Student: The target is an outer membrane protein beta-barrel domain-containing protein from Parashewanella.

Target sequence: MKSLTAVALIISSVLLSSQAQADSANGVAIKAGSAGAGIEYYTGISDNVNLRFGINGFNYDDDFTENDITYEAEIQLRSASVVFDYHPWDSSSFRLSAGAYYNGNKVNAAAQAIDGEYEFNGDVYQVEDVASADGKIEFKKVAPYIGFGWSASPTSTSSWAFNLDIGAFYQDTPESQLNVTCGAALEQTLCDQLLADVRIEQDKLEEDIQEYKWYPVVTLGVLYRF

Starting minibinder: HHHHSFLEAIFDMLQDKDFNLSFIRKGLAAMFKLEGLSDEEANKKGEIYFKIVEKNYDDDEKMDKFAILQMAYAINRTKETFKKLTSYLDSLA

The two are predicted to dock like this:
């Protein structure tokens, strides 16, 4: 069977099942965790399987200093998710989860160099040797998710539940940019050395960030079923 | 760009025969609940159609048409969309 046909059959079957249910098959949750703060909409697919849709966001700005250069960093957490939950036991809140995240997370940094020294690949450059320095890390858009957690059991009649999710999505190798411009007075030989050192530093950064292919998802929430 | 490892796992799960058939079974029963049958009668009649679909699961053209007709009914429930879907399934019996 074709992949598109399989997806269409699941979606249309979920739509019919959701329309046929009159009870606490649906819900909304608020949540907070490693992906930021967010909301989720729950719909029951079967007695033991839920489908949930989520959005998350968080912004964090901070400065950090290295070699007396201050960098202004911005971390943007942005994501959306589609997740299936399976409760293997009817009387237990325990669930297994799988799905996908749309990963819009970004990290930006820009140098605010009034004083201090730049260091690239172990070589030190003065502030006037560098006209500008900035960096960016971006992640792949679509990421599979796997996890487990606890929510309302299949047999629960309570409108309220606490949610805990523990899992990760696979974001693949992130992309990075490190942009450095030589100062106007820098001799061409030294500018060539600076740009070569920057390229080596960017290669080291990309090697280091290859280890962060999995993004951990740890989330607490409150679900209201209706 | 080759991302088979993570997207492939999702699509493999969605294409698993038993997993997919479990949703189809519930969807067919739900169809008859929406048309006013009791839970017992809807499950019984839905199972009849489920066996027809299960028999034809490996026929791509038949499953494509079933998917189109079931989606049409799911997004716009009318006597016409119901009849188109059930008449097609009856023709597969």
């Amino acid at each position: 069977m074709k992949s598109l046909t399989a997806v269409a059959l699941i979606i249309s079957s979920v739509l019919l099942s959701s329309q046929a249910q009159a009870d606490s098959a649906n819900g909304v949750a608020i949540k907070a965790g490693s992906a930021g703060a967010g909301i989720e909409y729950y719909t029951g697919i079967s007695d033991n399987v839920n489908l949930r849709f989520g959005i998350n966001g968080f912004n964090y700005d901070d400065d950090f200093t290295e070699n007396d250069i201050t960098y202004e960093a911005e971390i943007q957490l942005r994501s959306a998710s589609v997740v299936f939950d399976y409760h293997p036991w009817d009387s237990s809140s325990f669930r297994l989860s799988a799905g996908a995240y749309y990963n819009g997370n970004k990290v930006n940094a820009a140098a605010q160099a009034i004083d201090g020294e730049y260091e690239f690949n172990g070589d030190v450059y003065q502030v006037e040797d560098v006209a500008s320095a900035d960096g960016k890390i971006e992640f792949k858009k679509v990421a599979p998710y796997i996890g487990f957690g606890w929510s309302a059991s299949p047999t629960s009649t309570s409108s309220w539940a606490f949610n805990l999710d523990i899992g990760a999505f696979y974001q693949d190798t992130p992309e990075s940019q490190l942009n450095v411009t030589c100062g106007a007075a820098l001799e061409q030989t030294l500018c060539d050395q600076l740009l070569a050192d920057v390229r080596i530093e960017q290669d080291k950064l990309e090697e280091d960030i290859q280890e962060y292919k999995w993004y951990p998802v740890v989330t607490l929430g409150v679900l209201y079923r209706f | 760009h080759h991302h088979h490892s993570f997207l492939e796992a999702i699509f493999d799960m969605l294409q698993d025969k038993d997993f997919n058939l479990s949703f189809i079974r519930k969807g067919l029963a739900a169809m008859f609940k929406l048309e006013g049958l009791s839970d017992e009668e809807a499950n019984k009649k839905g199972e009849i159609y489920f066996k027809i679909v299960e028999k034809n699961y490996d026929d791509d053209e038949k499953m494509d048409k079933f998917a189109i007709l079931q989606m049409a009914y799911a997004i716009n429930r009318t006597k016409e969309t119901f009849k188109k879907l059930t008449s097609y399934l009856d023709s597969l019996a």

Tutor: All structures and binding effects here are computed, not measured.

Student: What happens with histidine in place of binder Ile24 and lysine in place of Ala67? Both original residues rest against target Leu9.

Tutor: Predicted binding is much weaker, and no reliable pose emerges. Polar side chains probably suit that greasy leucine poorly, though either mutation could be responsible.

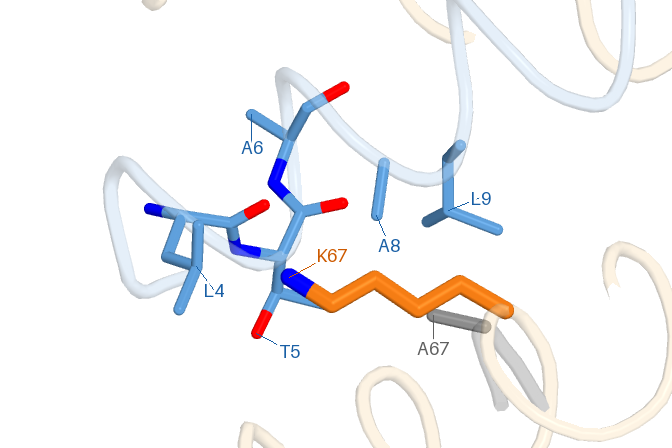
Lysine in place of Ala67, overlaid on the earlier pose near target Thr5, Ala8 and Leu9, with the old side chain gray, the new orange and target residues blue. The close-ups each come from a single predicted structure, whose polar contacts are dashed; some don't hold up in repeat predictions, and the text doesn't count them.

Student: And asparagine in place of Tyr57, with valine in place of Gln70? Tyr57 touches target Met1; Gln70 hydrogen-bonds to target Ser12 and Ser13 and contacts Leu16.

Tutor: The mutant ranks lower, and its placement is uncertain. Valine's side chain cannot hydrogen-bond to the serines, and asparagine offers methionine little nonpolar surface, so both may cost something.

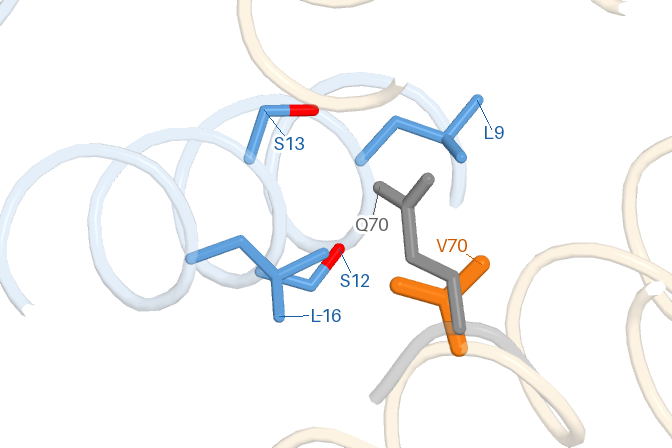
Valine in place of Gln70, overlaid near target Ser12, Ser13 and Leu16.

Student: What about valine in place of Phe19 and histidine in place of Tyr73? Those rings meet target Ile10 and Leu16, respectively.

Tutor: The pair is predicted to be tolerated, with no real gain. Val19 has no consistent partner and His73 only grazes Leu16, suggesting neither ring is essential here.

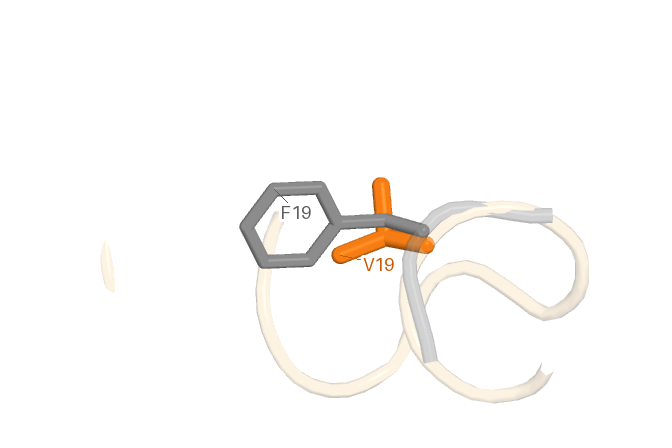
Valine in place of Phe19, with no target residue near enough to draw.

Student: Ala30 lies against target Leu16, and Ala67 against Leu9. Suppose we put phenylalanine in place of Ala30 and isoleucine in place of Ala67?

Tutor: That is computed to be highly unfavorable, leaving no trustworthy pose. Both replacements are nonpolar, so crowding is a plausible cause. Position 67 may have room for neither isoleucine nor lysine, though neither was tested alone.

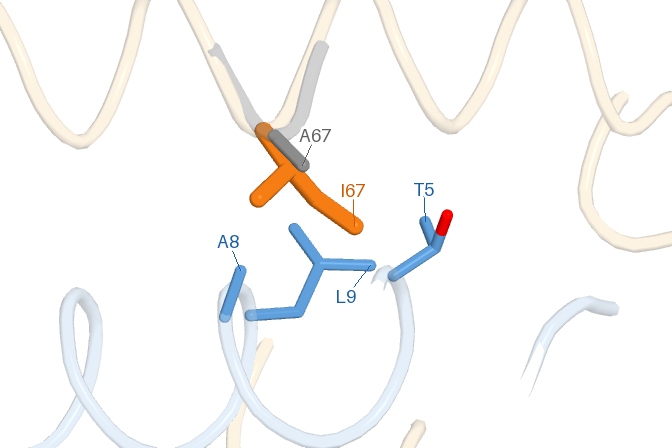
Isoleucine in place of Ala67, overlaid near target Thr5, Ala8 and Leu9.

Student: How about valine in place of Leu14 and threonine in place of Phe23? Both originals touch target Ile10. Phe23 also contacts target Val14, and its backbone hydrogen-bonds to Ser13.

Tutor: This mutant ranks higher and becomes the working design. The binder shifts: its Val14 meets target Val7, Thr23 stays on Ile10, and its Asp60 reaches target Lys2. The smaller side chains may let it settle more comfortably.

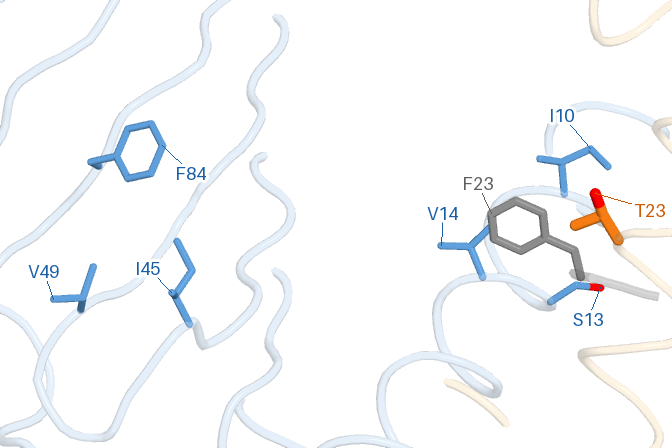
Threonine in place of Phe23, with target Ile10, Ser13 and Val14.

Student: What of histidine in place of Tyr57 and leucine in place of Ala74? Tyr57 contacts target Met1. Ala74 nestles among target Ser12, Leu15 and Leu16, its backbone hydrogen-bonded to Gln19.

Tutor: These are predicted to be severely damaging, and the pose is unreliable. Leucine may overfill the alanine's niche, while histidine is a more polar neighbor for Met1.

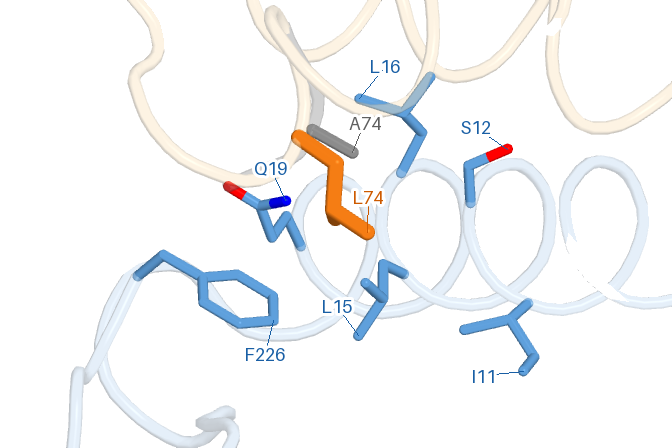
Leucine in place of Ala74, overlaid near target Ser12, Leu15, Leu16 and Gln19.

Student: And glutamine in place of Leu34, with serine in place of Phe66? Leu34 touches target Leu16, Gln19 and Ala20, while Phe66 covers Leu9.

Tutor: The mutant is far inferior by the score, with no dependable pose. Together, the mutations likely strip hydrophobic cover from two leucines of the target helix.

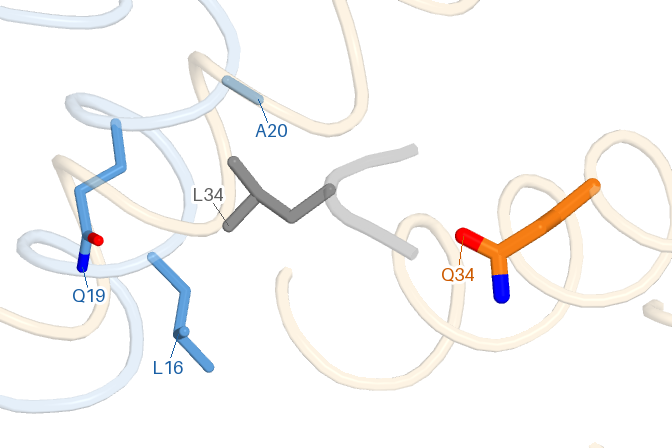
Glutamine in place of Leu34, overlaid near target Leu16, Gln19 and Ala20.

Student: Asn20 contacts target Met1 and Ile10, and Ala30 contacts Leu16. What does methionine in place of Asn20 do alongside asparagine in place of Ala30?

Tutor: Predicted binding is essentially unchanged, so the working design stays. Met20 lies against target Ala6, Leu9 and Ile10, and Asn30 hydrogen-bonds to Ser17. However, binder Thr23 and Ile24 lose contacts with the same helix, perhaps cancelling those gains.

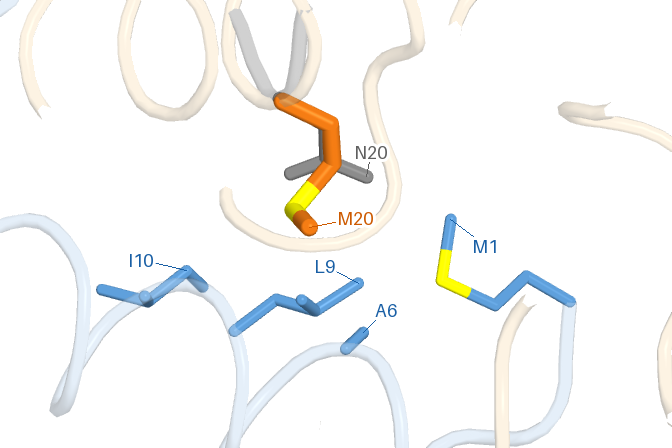
Methionine in place of Asn20, with target Met1, Ala6, Leu9 and Ile10.

Student: What about asparagine in place of Lys26 and phenylalanine in place of Met31? The originals only brush target Ser17 and Leu16, respectively.

Tutor: The pair is predicted to be advantageous and is carried forward. Asn26 hydrogen-bonds to target Tyr86 and the backbone of Pro88, while Phe31 still only skims Leu16. Binder His3 reaches target Trp214, and binder Lys33 forms a salt bridge with target Asp47, although binder Asp39 also nears that like charge. The short amide's bonds look the likelier benefit, but its effect isn't isolated.

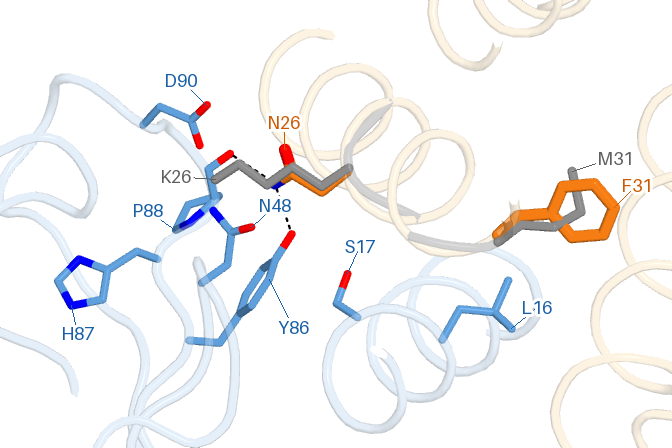
Asparagine in place of Lys26 and phenylalanine in place of Met31, with target Leu16, Ser17, Tyr86 and Pro88.

Student: Suppose we use lysine in place of Asn20 and methionine in place of Tyr57? Asn20 now touches target Ile10, and Tyr57 still touches Met1.

Tutor: That ranks far lower. Lys20 contacts Met1 and Ile10, and Met57 keeps Met1, but the binder shifts, losing contacts with target Trp214, Ile146 and Pro88. A charge among nonpolar neighbors, or the missing ring, could prompt that movement.

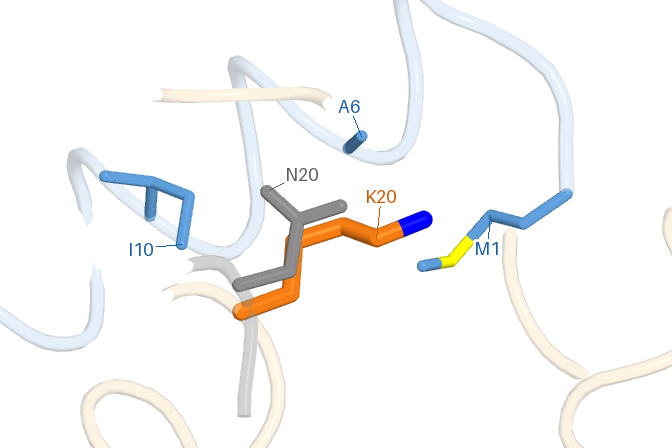
Lysine in place of Asn20, with target Met1, Ala6 and Ile10.

Student: And histidine in place of Thr23, with serine in place of Met71? Thr23 touches target Ile10 and now hydrogen-bonds to Tyr86. Met71 spans target Ala8, Ile11 and Ser12.

Tutor: Predicted binding is much weaker. His23 keeps Ile10 and gains a backbone bond to Ser13, but loses Tyr86, while Ser71 hardly reaches the helix. Contacts with target Trp214, Ile146 and Trp89 also disappear. Position 23 may prefer something smaller than a ring, and serine seems too short at 71.

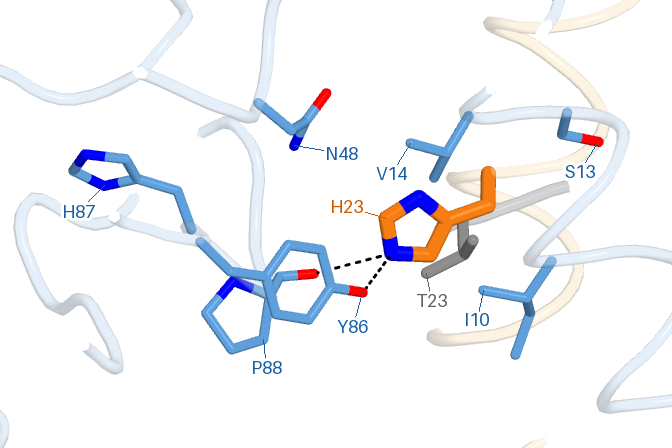
Histidine in place of Thr23, with target Ile10, Ser13 and Tyr86.

Student: How do valine in place of Ala30 and tyrosine in place of Phe66 fare? Ala30 touches target Leu16 and Ser17, and Phe66 touches Leu9.

Tutor: They are computed to be unfavorable. Val30 meets Leu16 and Ala20, Tyr66 retains Leu9, and binder Asp39 even moves away from target Asp47. These contacts don't explain the decline.

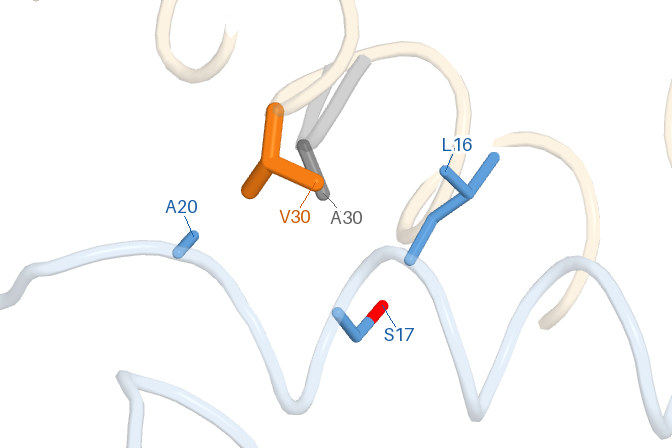
Valine in place of Ala30, with target Leu16, Ser17 and Ala20.

Student: Gln15 hydrogen-bonds to target Ser3, and Asn20 touches Ile10. What happens with leucine in place of Gln15 and glutamine in place of Asn20?

Tutor: Superior by the score, this becomes the working design. Leu15 rests on Ser3 without the hydrogen bond, and Gln20 reaches Met1 and Ala6. Binder Val14 gains target Ile10, and binder Phe19 trades target Leu96 for Tyr86. Improved packing may outweigh the lost bond.

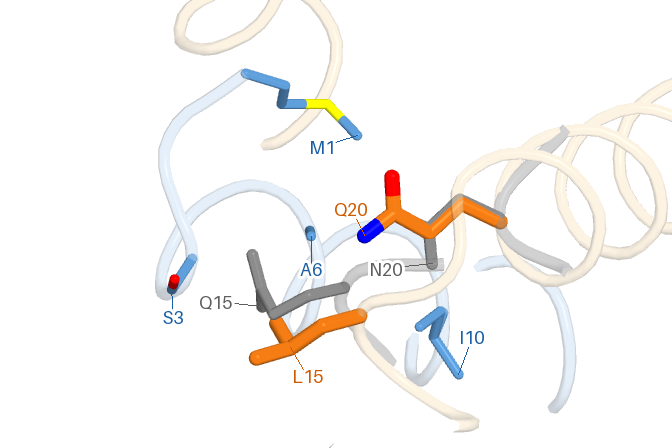
Leucine in place of Gln15 and glutamine in place of Asn20, with target Met1, Ser3, Ala6 and Ile10.

Student: What about tryptophan in place of binder Ile10 and lysine in place of Asn26? That isoleucine sits on target strand residues Ile146, Gly147 and Phe148; Asn26 bonds to Tyr86 and Pro88.

Tutor: The combination is predicted to be heavily damaging. Trp10 adds target Leu96 and hydrogen bonds to the backbones of Ser97 and Gly147, but loses Phe148, as does binder Met13. Lys26 swaps its hydrogen bonds for a salt bridge with target Asp90, and the bridge from binder Lys33 to Asp47 breaks. The new polar contacts apparently cannot replace the previous fit.

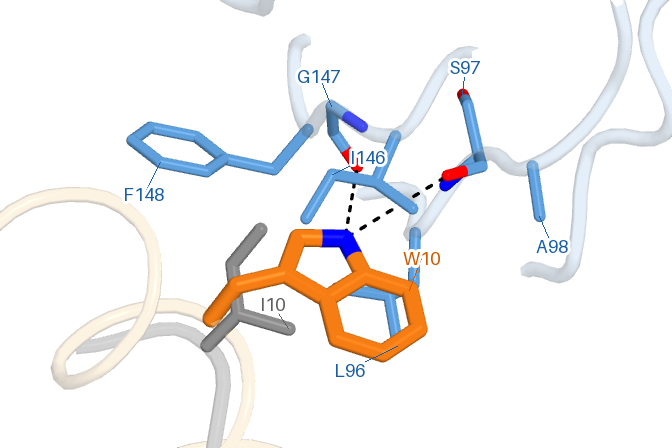
Tryptophan in place of binder Ile10, with target Leu96, Ser97, Ile146, Gly147 and Phe148.

Student: And leucine in place of Phe19, with phenylalanine in place of Tyr57? Phe19 touches target Ile10, Tyr86, Pro88 and Trp89, and Tyr57 touches Met1.

Tutor: Predicted binding is stronger, and both mutations are kept. Leu19 holds Pro88 and Trp89, Phe57 stays on Met1, and binder Gln20 picks up target Ile10. Binder Met71 and Ala74 lose target Ala8 and Ser12, respectively. A fully nonpolar ring may suit Met1, but the contacts offer no clear explanation.

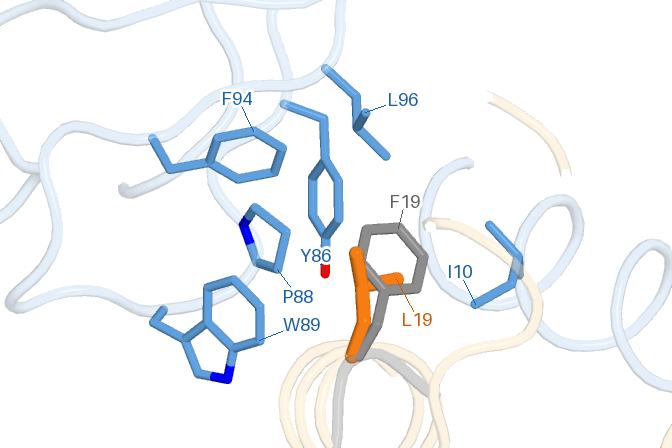
Leucine in place of Phe19, with target Ile10, Tyr86, Pro88 and Trp89.

Student: Which design is best overall?

Tutor: That last mutant, which ranks far higher than the start and has a confidently predicted interface. It carries Val14, Leu15, Leu19, Gln20, Thr23, Asn26, Phe31 and Phe57.

Final sequence: HHHHSFLEAIFDMVLDKDLQLSTIRNGLAAFFKLEGLSDEEANKKGEIYFKIVEKNFDDDEKMDKFAILQMAYAINRTKETFKKLTSYLDSLA

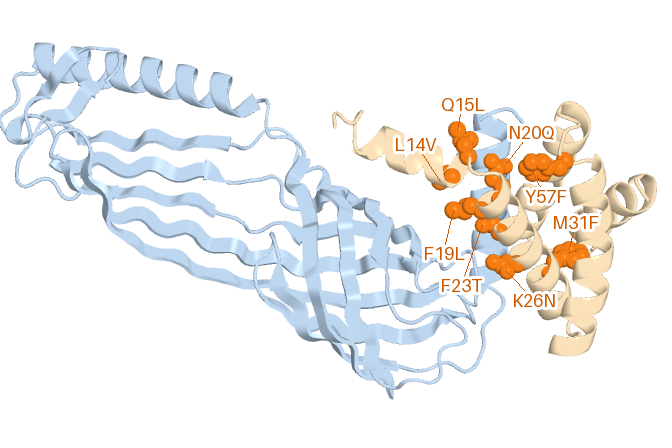
The final complex, with the target pale blue, the binder pale orange and side chains that differ from the start as orange spheres.

Student: So what does this target want from a binder?

Tutor: The predictions favor nonpolar cover along the target's N-terminal helix: binder Phe57 on Met1, Ile24 and Phe66 on Leu9, Met71 on Ile11, and Leu34 on Leu16, with small alanines at 30, 67 and 74. Binder Phe6, Leu7, Ile10 and Met13 extend that cover to the strands around target Phe148 and Trp214, while Leu19 rests on the Pro88 and Trp89 loop.

They also favor polar groups with specific partners: binder Thr23 and Asn26 at target Tyr86, Gln70 at Ser12 and Ser13, Asp64 at Lys2, and Lys33 at Asp47. Since mutations came in pairs, individual preferences remain inferences. The predictions argue against bulk at binder positions 10, 23, 67 and 74, lysine at 20 or 26, and polar replacements for the residues covering the target's leucines.